# Substitutions in a nanobody designed against a DUF1090 family protein

The target is a DUF1090 family protein from Phyllobacteriaceae, or possibly one domain of it. Its site combines helical residues, including the stretch from Val68 to Lys76, with loop residues such as Thr79 and Glu110, numbered along the following sequence.

Target sequence: MRQQLARHCAVRGKSALAVILLFAAPGLGFAQDEDRSTLPKDVRAFMERRDECDHFRNEEAYDEARGVEIEKGVAKFCTGTDAELESLRQRHRRDPAVTKALSSYEADIE

Starting nanobody: DVQLVESGGGLVQPGGSLRLSCAASESISSILSIAWYRQGPGEQRELVAVIVSDGDAYYADSVKGRFTISRDNAKNMVYLLMSNLRPEDTAVYYCNRLRSGPWGQGTQVTVSS

Computed backbone of the complex, before any changes:
Amino acid sequence: MRQQLARHCAVRGKSALAVILLFAAPGLGFAQDEDRSTLPKDVRAFMERRDECDHFRNEEAYDEARGVEIEKGVAKFCTGTDAELESLRQRHRRDPAVTKALSSYEADIE
Amino acid sequence: DVQLVESGGGLVQPGGSLRLSCAASESISSILSIAWYRQGPGEQRELVAVIVSDGDAYYADSVKGRFTISRDNAKNMVYLLMSNLRPEDTAVYYCNRLRSGPWGQGTQVTVSS
């Protein structure tokens, strides 16, 4: 798994047009578009909200203003997530597709 | 390190209401998020409500529609108004900063007929 998204840093320096194929965009973050359409509706809704929670709670702020936005995102998207994850794991404990889908989420993050 | 002291708990009948208070030792205007947690007998502590400095509030599903969190920056207070109380709301209630500890002594809420 590779790496981050290509950034167009401002390198517009002219250089030779060694147009190397810089198609390379390694680090296409592989936020896979999992086909979640076959999962139960309660599980899909949880995953959408929790993925936002995980993005905010795991981001390091690059300045104070971003730190404020991160904390607001955590409050908005993470509130209640521990209880919801546990409830869904119990409700769907006999469904292997759900068990697999929920297996990557960390418990007790609030 | 700001100190947060809970108060306002008590015994109340099912269907009743109670308002908890969280008094801060310093100005809360610089504290971005303050939350109420609760811990019932033999249970893990759970977050029930969060209020952000701009006034936005978020709630756990178990209390949505019944509890209201609010803040008064001028008085350095955060409140939890609990309505339509149920026996399962029986717990020690704590307020704290969302991303910090340590925990105060809490305030006991008992919902019983």

All structures and binding changes described here are computed from modelled interfaces, and none is measured. Nanobody numbering is sequential along the chain.

In the starting complex, the nanobody's CDR1 meets target Val68 and Glu71, while CDR2 covers Lys72, Ala75, Lys76 and Thr79. Leu98 of CDR3 also reaches target Ala75, and framework Leu47 lies against target Thr79 and Glu110. Every substitution is made in the nanobody, and each mutant is built on and compared with the baseline, the best design up to that point.

## Ser33 to Met and Val52 to Asp

The predicted outcome of Ser33 to Met with Val52 to Asp is a large loss of binding. In the baseline, Ser33 in CDR1 rests against target Glu71 and Val52 in CDR2 against target Lys72, but the mutant cannot be placed reliably. Added bulk at 33 or a charge replacing nonpolar contact at 52 could be responsible.

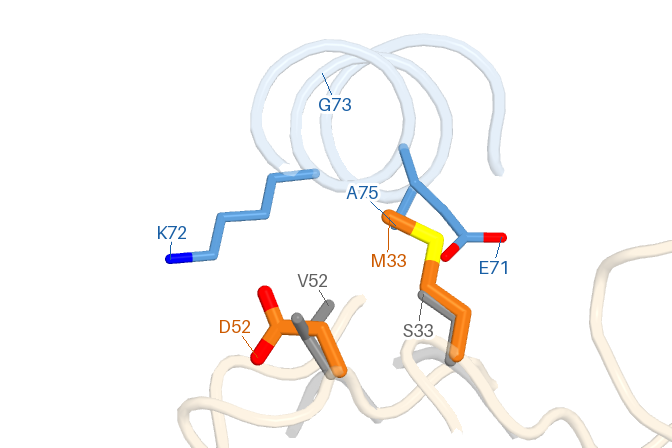
Ser33 to Met and Val52 to Asp, overlaid on the baseline pose near target Glu71, Lys72 and Ala75, with old side chains gray, new ones orange and target residues blue. Only one of the repeated predictions is pictured each time, with dashes for its possible hydrogen bonds; a bond that most other predictions lack is treated as absent in the text.

## Ser33 to Leu

There is reason to expect that Ser33 to Leu alone makes binding weaker. Serine sits against target Glu71, whereas leucine leaves the binding geometry uncertain. The space beside the target helix may be too small for it.

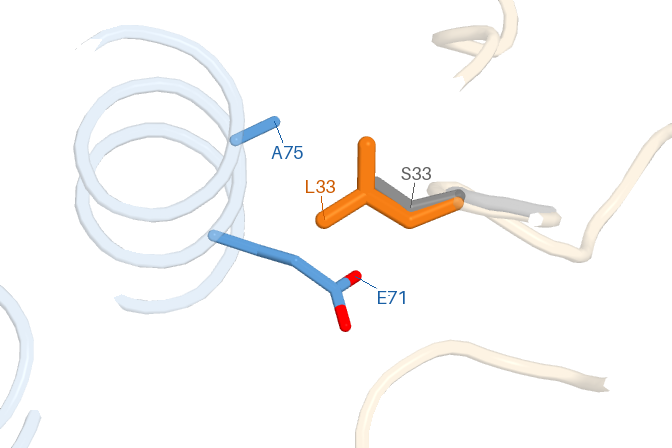
Ser33 to Leu, overlaid on the baseline pose beside target Glu71 and Ala75.

## Tyr58 to Arg

Computationally, the nanobody carrying Tyr58 to Arg binds far less favorably than the baseline. This CDR2 tyrosine lies across target Ala75, Lys76 and Thr79, and no dependable arrangement emerges with arginine. Trading a flat ring for a flexible, positive side chain near target Lys76 plausibly costs both fit and charge compatibility.

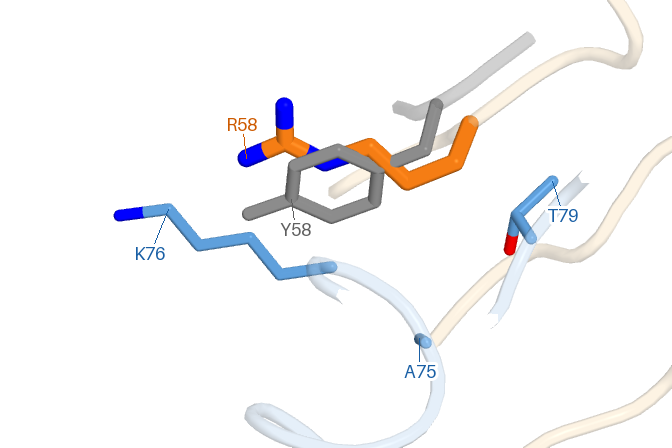
Tyr58 to Arg, with target Ala75, Lys76 and Thr79.

## Tyr58 to Trp and Leu98 to Lys

The mutant with Tyr58 to Trp and Leu98 to Lys is predicted to bind much less tightly. Both original residues touch target Ala75, and without them the complex is poorly defined. Tryptophan is aromatic but larger than tyrosine, and lysine brings charge to a nonpolar contact, so either may be at fault.

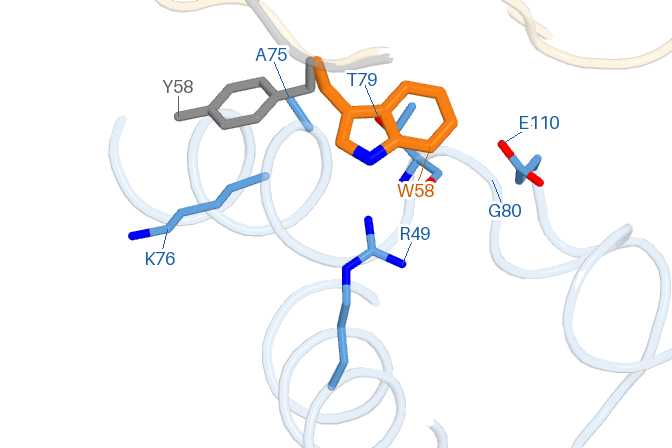
Tyr58 to Trp, overlaid on the baseline pose among target residues including Ala75, Lys76, Thr79 and Glu110.

## Asp54 to Arg and Tyr58 to Glu

Together, Asp54 to Arg and Tyr58 to Glu sharply weaken predicted binding. Asp54 in CDR2 forms a salt bridge with target Lys72, which arginine would be expected to repel. Glutamate might suit target Lys76 in charge, but it gives up the tyrosine ring. No trustworthy structure is available to separate these effects.

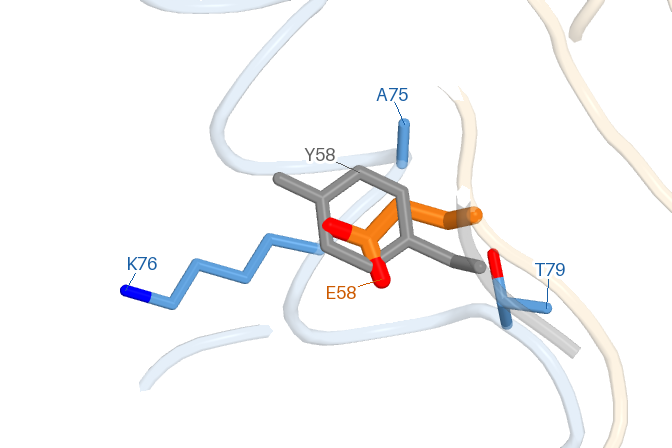
Tyr58 to Glu, with target Ala75, Lys76 and Thr79.

## Val50 to Thr and Tyr59 to Leu

Consider Val50 to Thr with Tyr59 to Leu, both in CDR2. Predicted affinity rises, and this mutant becomes the baseline. Threonine, close to valine in shape, keeps the contact with target Ala75 and adds a hydrogen bond to target Thr79. Residue 59 only grazes that threonine before and after. The new bond is a plausible explanation, although neither substitution is tested alone.

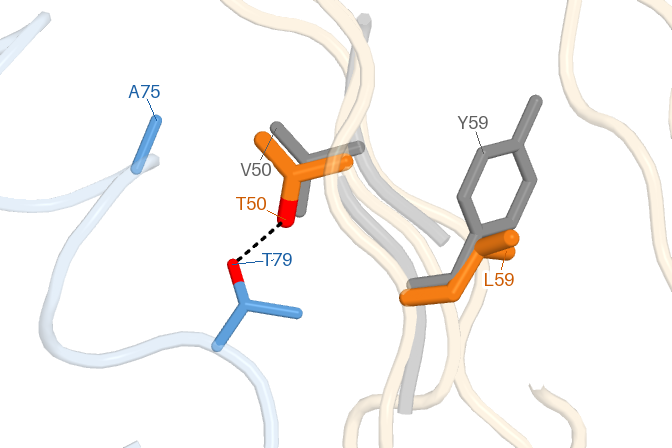
Val50 to Thr and Tyr59 to Leu, with target Ala75 and Thr79.

## Tyr58 to Leu

Against the new baseline, the computed outcome of Tyr58 to Leu is a large loss. Tyrosine's contacts with target Ala75, Lys76 and Thr79 give way to an uncertain placement of the nanobody. Leucine introduces no charge, which suggests that this surface needs tyrosine's shape or reach as well as nonpolar character.

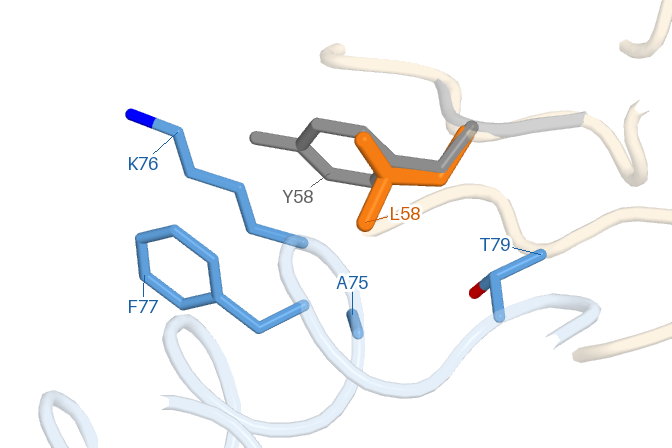
Tyr58 to Leu, overlaid on the baseline pose near target Ala75, Lys76, Phe77 and Thr79.

## Leu32 to Phe and Ser33 to Ala

Combining Leu32 to Phe with Ser33 to Ala in CDR1 is expected to make binding weaker. Phenylalanine keeps leucine's contacts with target Val68 and Glu71 and extends to Lys72, while alanine loses serine's steady contact with Glu71. Elsewhere, nanobody Arg99 gains a salt bridge with target Glu71, but Val52 parts from target Lys72. The added contacts apparently do not pay for this rearrangement.

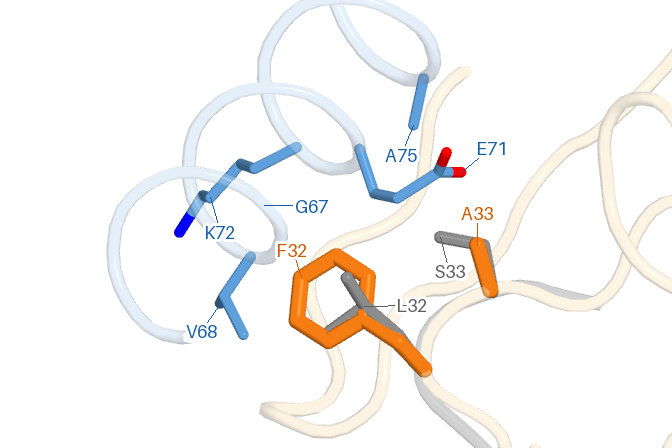
Leu32 to Phe and Ser33 to Ala, with target Val68, Glu71, Lys72 and Ala75.

## Asp54 to Ser

In the calculations, the nanobody carrying Asp54 to Ser binds less favorably than the baseline. Short, neutral serine loses the salt bridge with target Lys72 and makes no lasting contact in its place. Nanobody Val52 also loses touch with that lysine, so the aspartate may help hold this part of CDR2 against the helix.

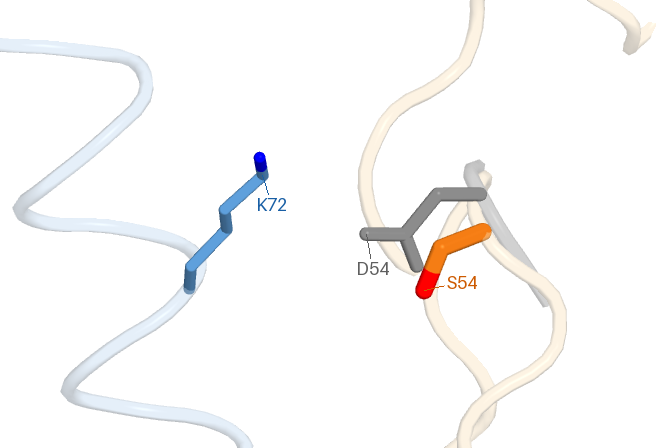
Asp54 to Ser, with target Lys72.

## Tyr58 to His

The Tyr58 to His mutant is predicted to bind far less tightly than the baseline. Its orientation on the target is uncertain. Histidine retains an aromatic ring, but a smaller and more polar one, which probably cannot cover target Ala75, Lys76 and Thr79 as tyrosine does.

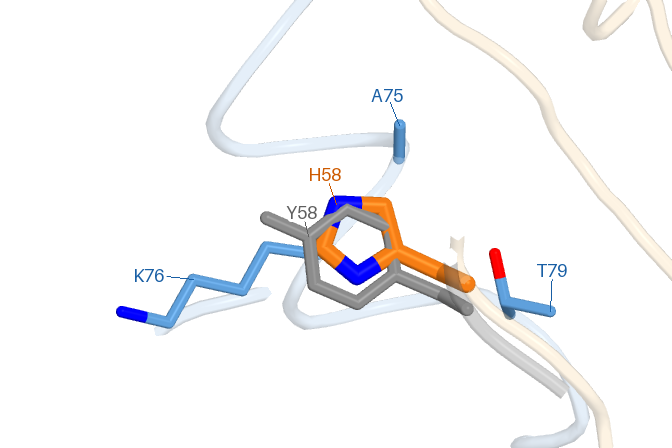
Tyr58 to His, with target Ala75, Lys76 and Thr79.

## Ser33 to Arg and Leu98 to Trp

Ser33 to Arg with Leu98 to Trp greatly weakens modelled binding. In the current baseline, Ser33 meets target Glu71 and Leu98 lies against target Val74 and Ala75; the mutant has no well-defined bound structure. Arginine could in principle pair with the glutamate, but both replacements are bulky, and crowding by either could outweigh that attraction.

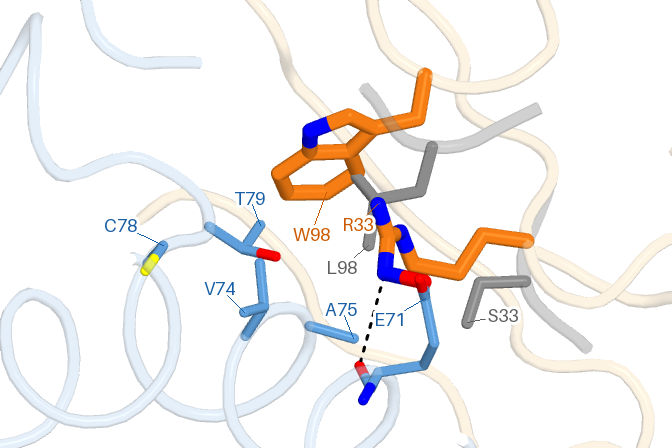
Leu98 to Trp and Ser33 to Arg, with target residues including Glu71, Val74 and Ala75.

## Leu32 to Ile

With Leu32 to Ile, predicted affinity is raised, and the substitution joins the baseline. Both isomers contact target Val68 and Glu71, so the contacts do not explain the gain. Isoleucine branches closer to the backbone and may simply fit this surface better.

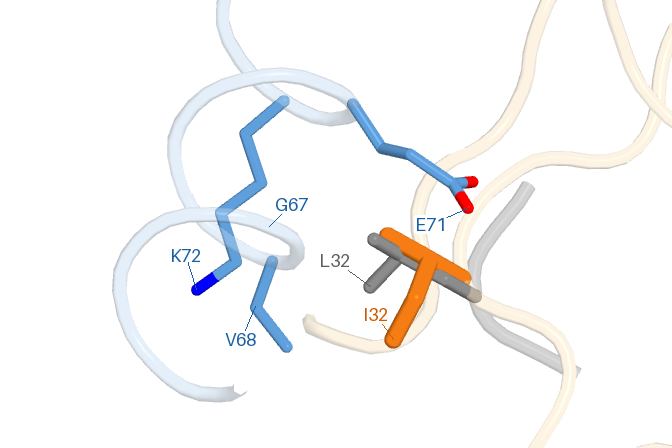
Leu32 to Ile, with target Gly67, Val68, Glu71 and Lys72.

## Leu98 to Phe

The predicted outcome of Leu98 to Phe is a large loss. Phenylalanine touches target Val74 and Ala75 just as leucine does, leaving no visible cause among the contacts. A rigid ring may sit poorly against these small nonpolar residues, consistent with the earlier mutant containing tryptophan here.

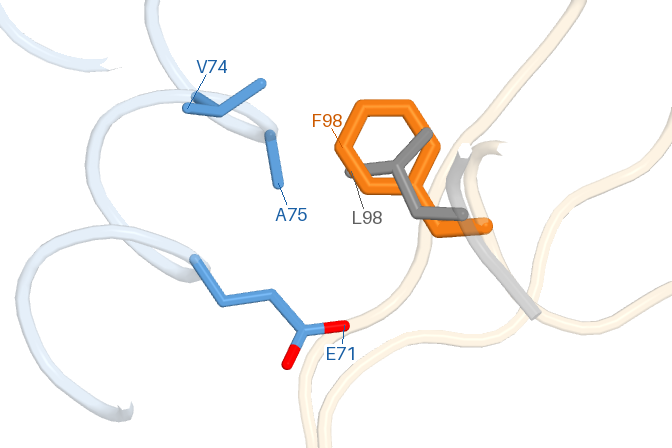
Leu98 to Phe, with target Glu71, Val74 and Ala75.

## Gly101 to Thr

Gly101 to Thr is expected to make binding neither appreciably stronger nor weaker, and the baseline keeps glycine. Neither residue at this CDR3 position makes sustained contact with the target, which probably explains the tolerance.

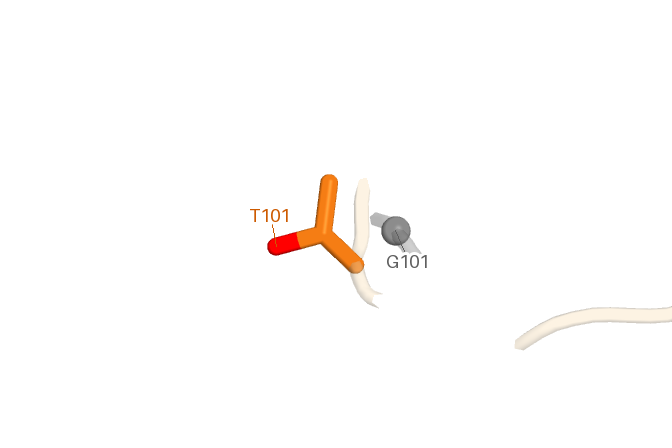
Gly101 to Thr, with no target residue near enough to be drawn.

## Ser33 to Ile

Computationally, the nanobody carrying Ser33 to Ile binds much less favorably. In the present baseline, serine only brushes target Glu71 and Ala75. Isoleucine presses against both, but nanobody Thr50 loses its own contact with Ala75. The larger side chain seems to act as a wedge, gaining local contact at the expense of CDR2.

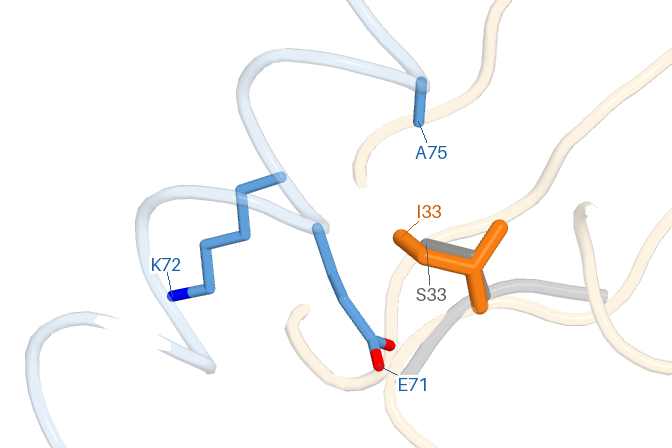
Ser33 to Ile, with target Glu71, Lys72 and Ala75.

## Ile32 to Met and Asp54 to Gly

The mutant combining Ile32 to Met and Asp54 to Gly is predicted to bind much less tightly. Its position on the target is in doubt. Glycine cannot form the salt bridge with target Lys72, already costly to lose with serine, and flexible methionine may fit target Val68 and Glu71 less well than isoleucine. Their shares of the loss are unknown.

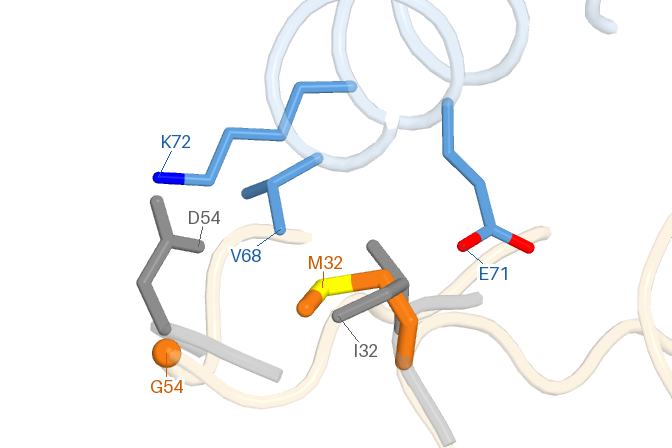
Ile32 to Met and Asp54 to Gly, with target Val68, Glu71 and Lys72.

## Ser33 to Ala

On its own, Ser33 to Ala strengthens predicted binding and is carried into the baseline. Alanine skims target Glu71 and Ala75 as serine does, so the contacts offer no explanation. Removing a hydroxyl from a confined space may help, in keeping with the poor results for larger residues here. The earlier loss alongside Leu32 to Phe therefore probably reflects the phenylalanine or the pairing.

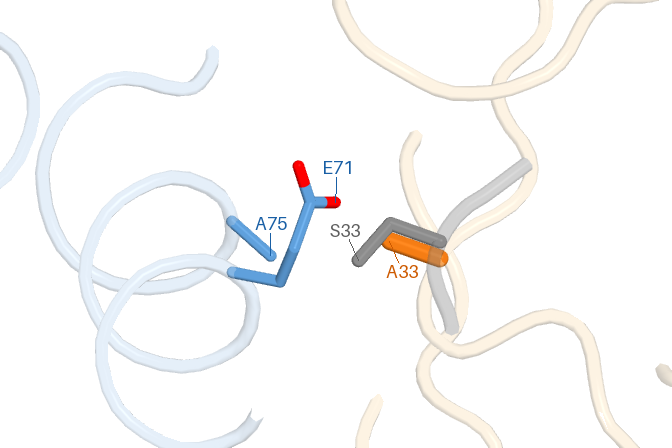
Ser33 to Ala, with target Glu71 and Ala75.

## Ile32 to Asn and Tyr58 to Glu

Consider Ile32 to Asn with Tyr58 to Glu. Predicted affinity falls steeply, and no convincing bound arrangement is found. Asparagine puts a polar amide where isoleucine meets target Val68 and Glu71, while glutamate removes the ring over target Ala75, Lys76 and Thr79. Either loss of nonpolar surface could contribute.

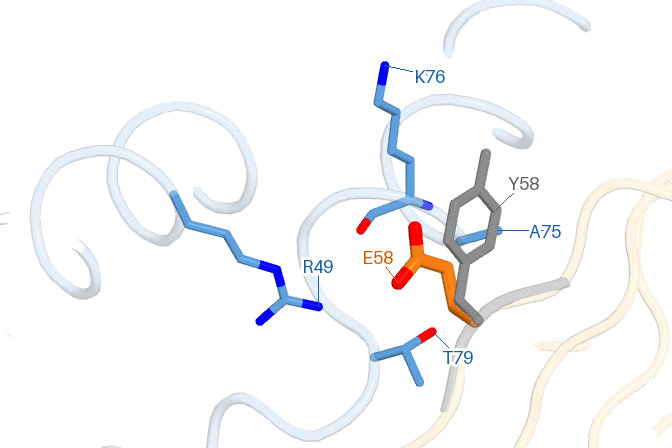
Tyr58 to Glu, overlaid on the baseline pose near target Arg49, Ala75, Lys76 and Thr79.

## Tyr58 to Met and Leu59 to Phe

The computed outcome of Tyr58 to Met with Leu59 to Phe is a loss. Methionine preserves the contacts with target Ala75, Lys76 and Thr79, and residue 59 remains at the fringe of Thr79. The decline is milder than in other mutants at 58, perhaps because a long, uncharged chain partly imitates the ring, although the effect of Phe59 cannot be separated.

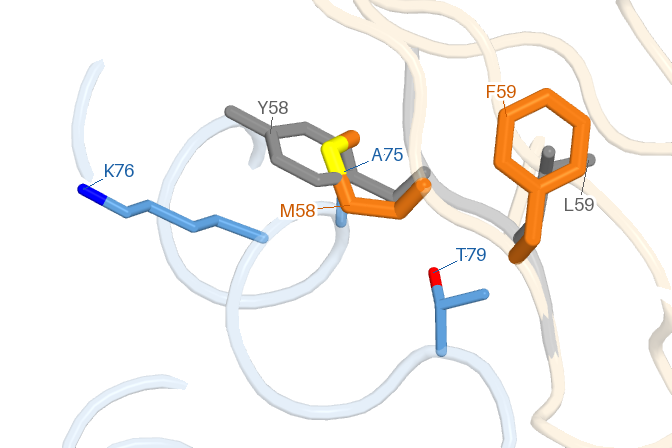
Tyr58 to Met and Leu59 to Phe, with target Ala75, Lys76 and Thr79.

## The resulting design

The best design carries Leu32 to Ile, Ser33 to Ala, Val50 to Thr and Tyr59 to Leu. It is predicted to bind far better than the starting nanobody, and its interface is modelled with confidence.

Final nanobody: DVQLVESGGGLVQPGGSLRLSCAASESISSIIAIAWYRQGPGEQRELVATIVSDGDAYLADSVKGRFTISRDNAKNMVYLLMSNLRPEDTAVYYCNRLRSGPWGQGTQVTVSS

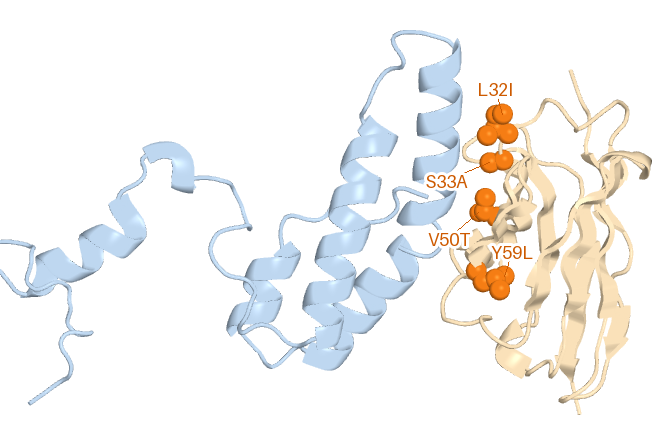
The final complex, with the target pale blue, the nanobody pale orange and side chains that differ from the start as orange spheres.

## What the target asks of a binder

The predictions favor tyrosine at nanobody position 58, spread over target Ala75, Lys76 and Thr79; every mutant replacing it fares worse. They also favor medium-sized aliphatic residues along the helix: Ile32 against target Val68 and Glu71, and Leu98 against target Val74 and Ala75. Position 33 does best when very small, with alanine preferred to serine.

Among polar contacts, the predictions favor an acidic residue at 54 to pair with target Lys72, with nonpolar Val52 alongside. Thr50, favored together with Leu59, offers a hydrogen bond to target Thr79. The final interface also includes Leu47 against target Thr79 and Glu110, a salt bridge from Arg99 to target Glu71, and a possibly repulsive approach of Asp61 to target Glu84, though these nanobody positions are untested.

The changes to avoid, by these predictions, are bulk at 33, aromatic rings at 98 and probably 32, loss of the charge at 54, and replacement of Tyr58. Close fit appears to matter more than added contact, since larger side chains can touch more of the target while displacing their neighbours.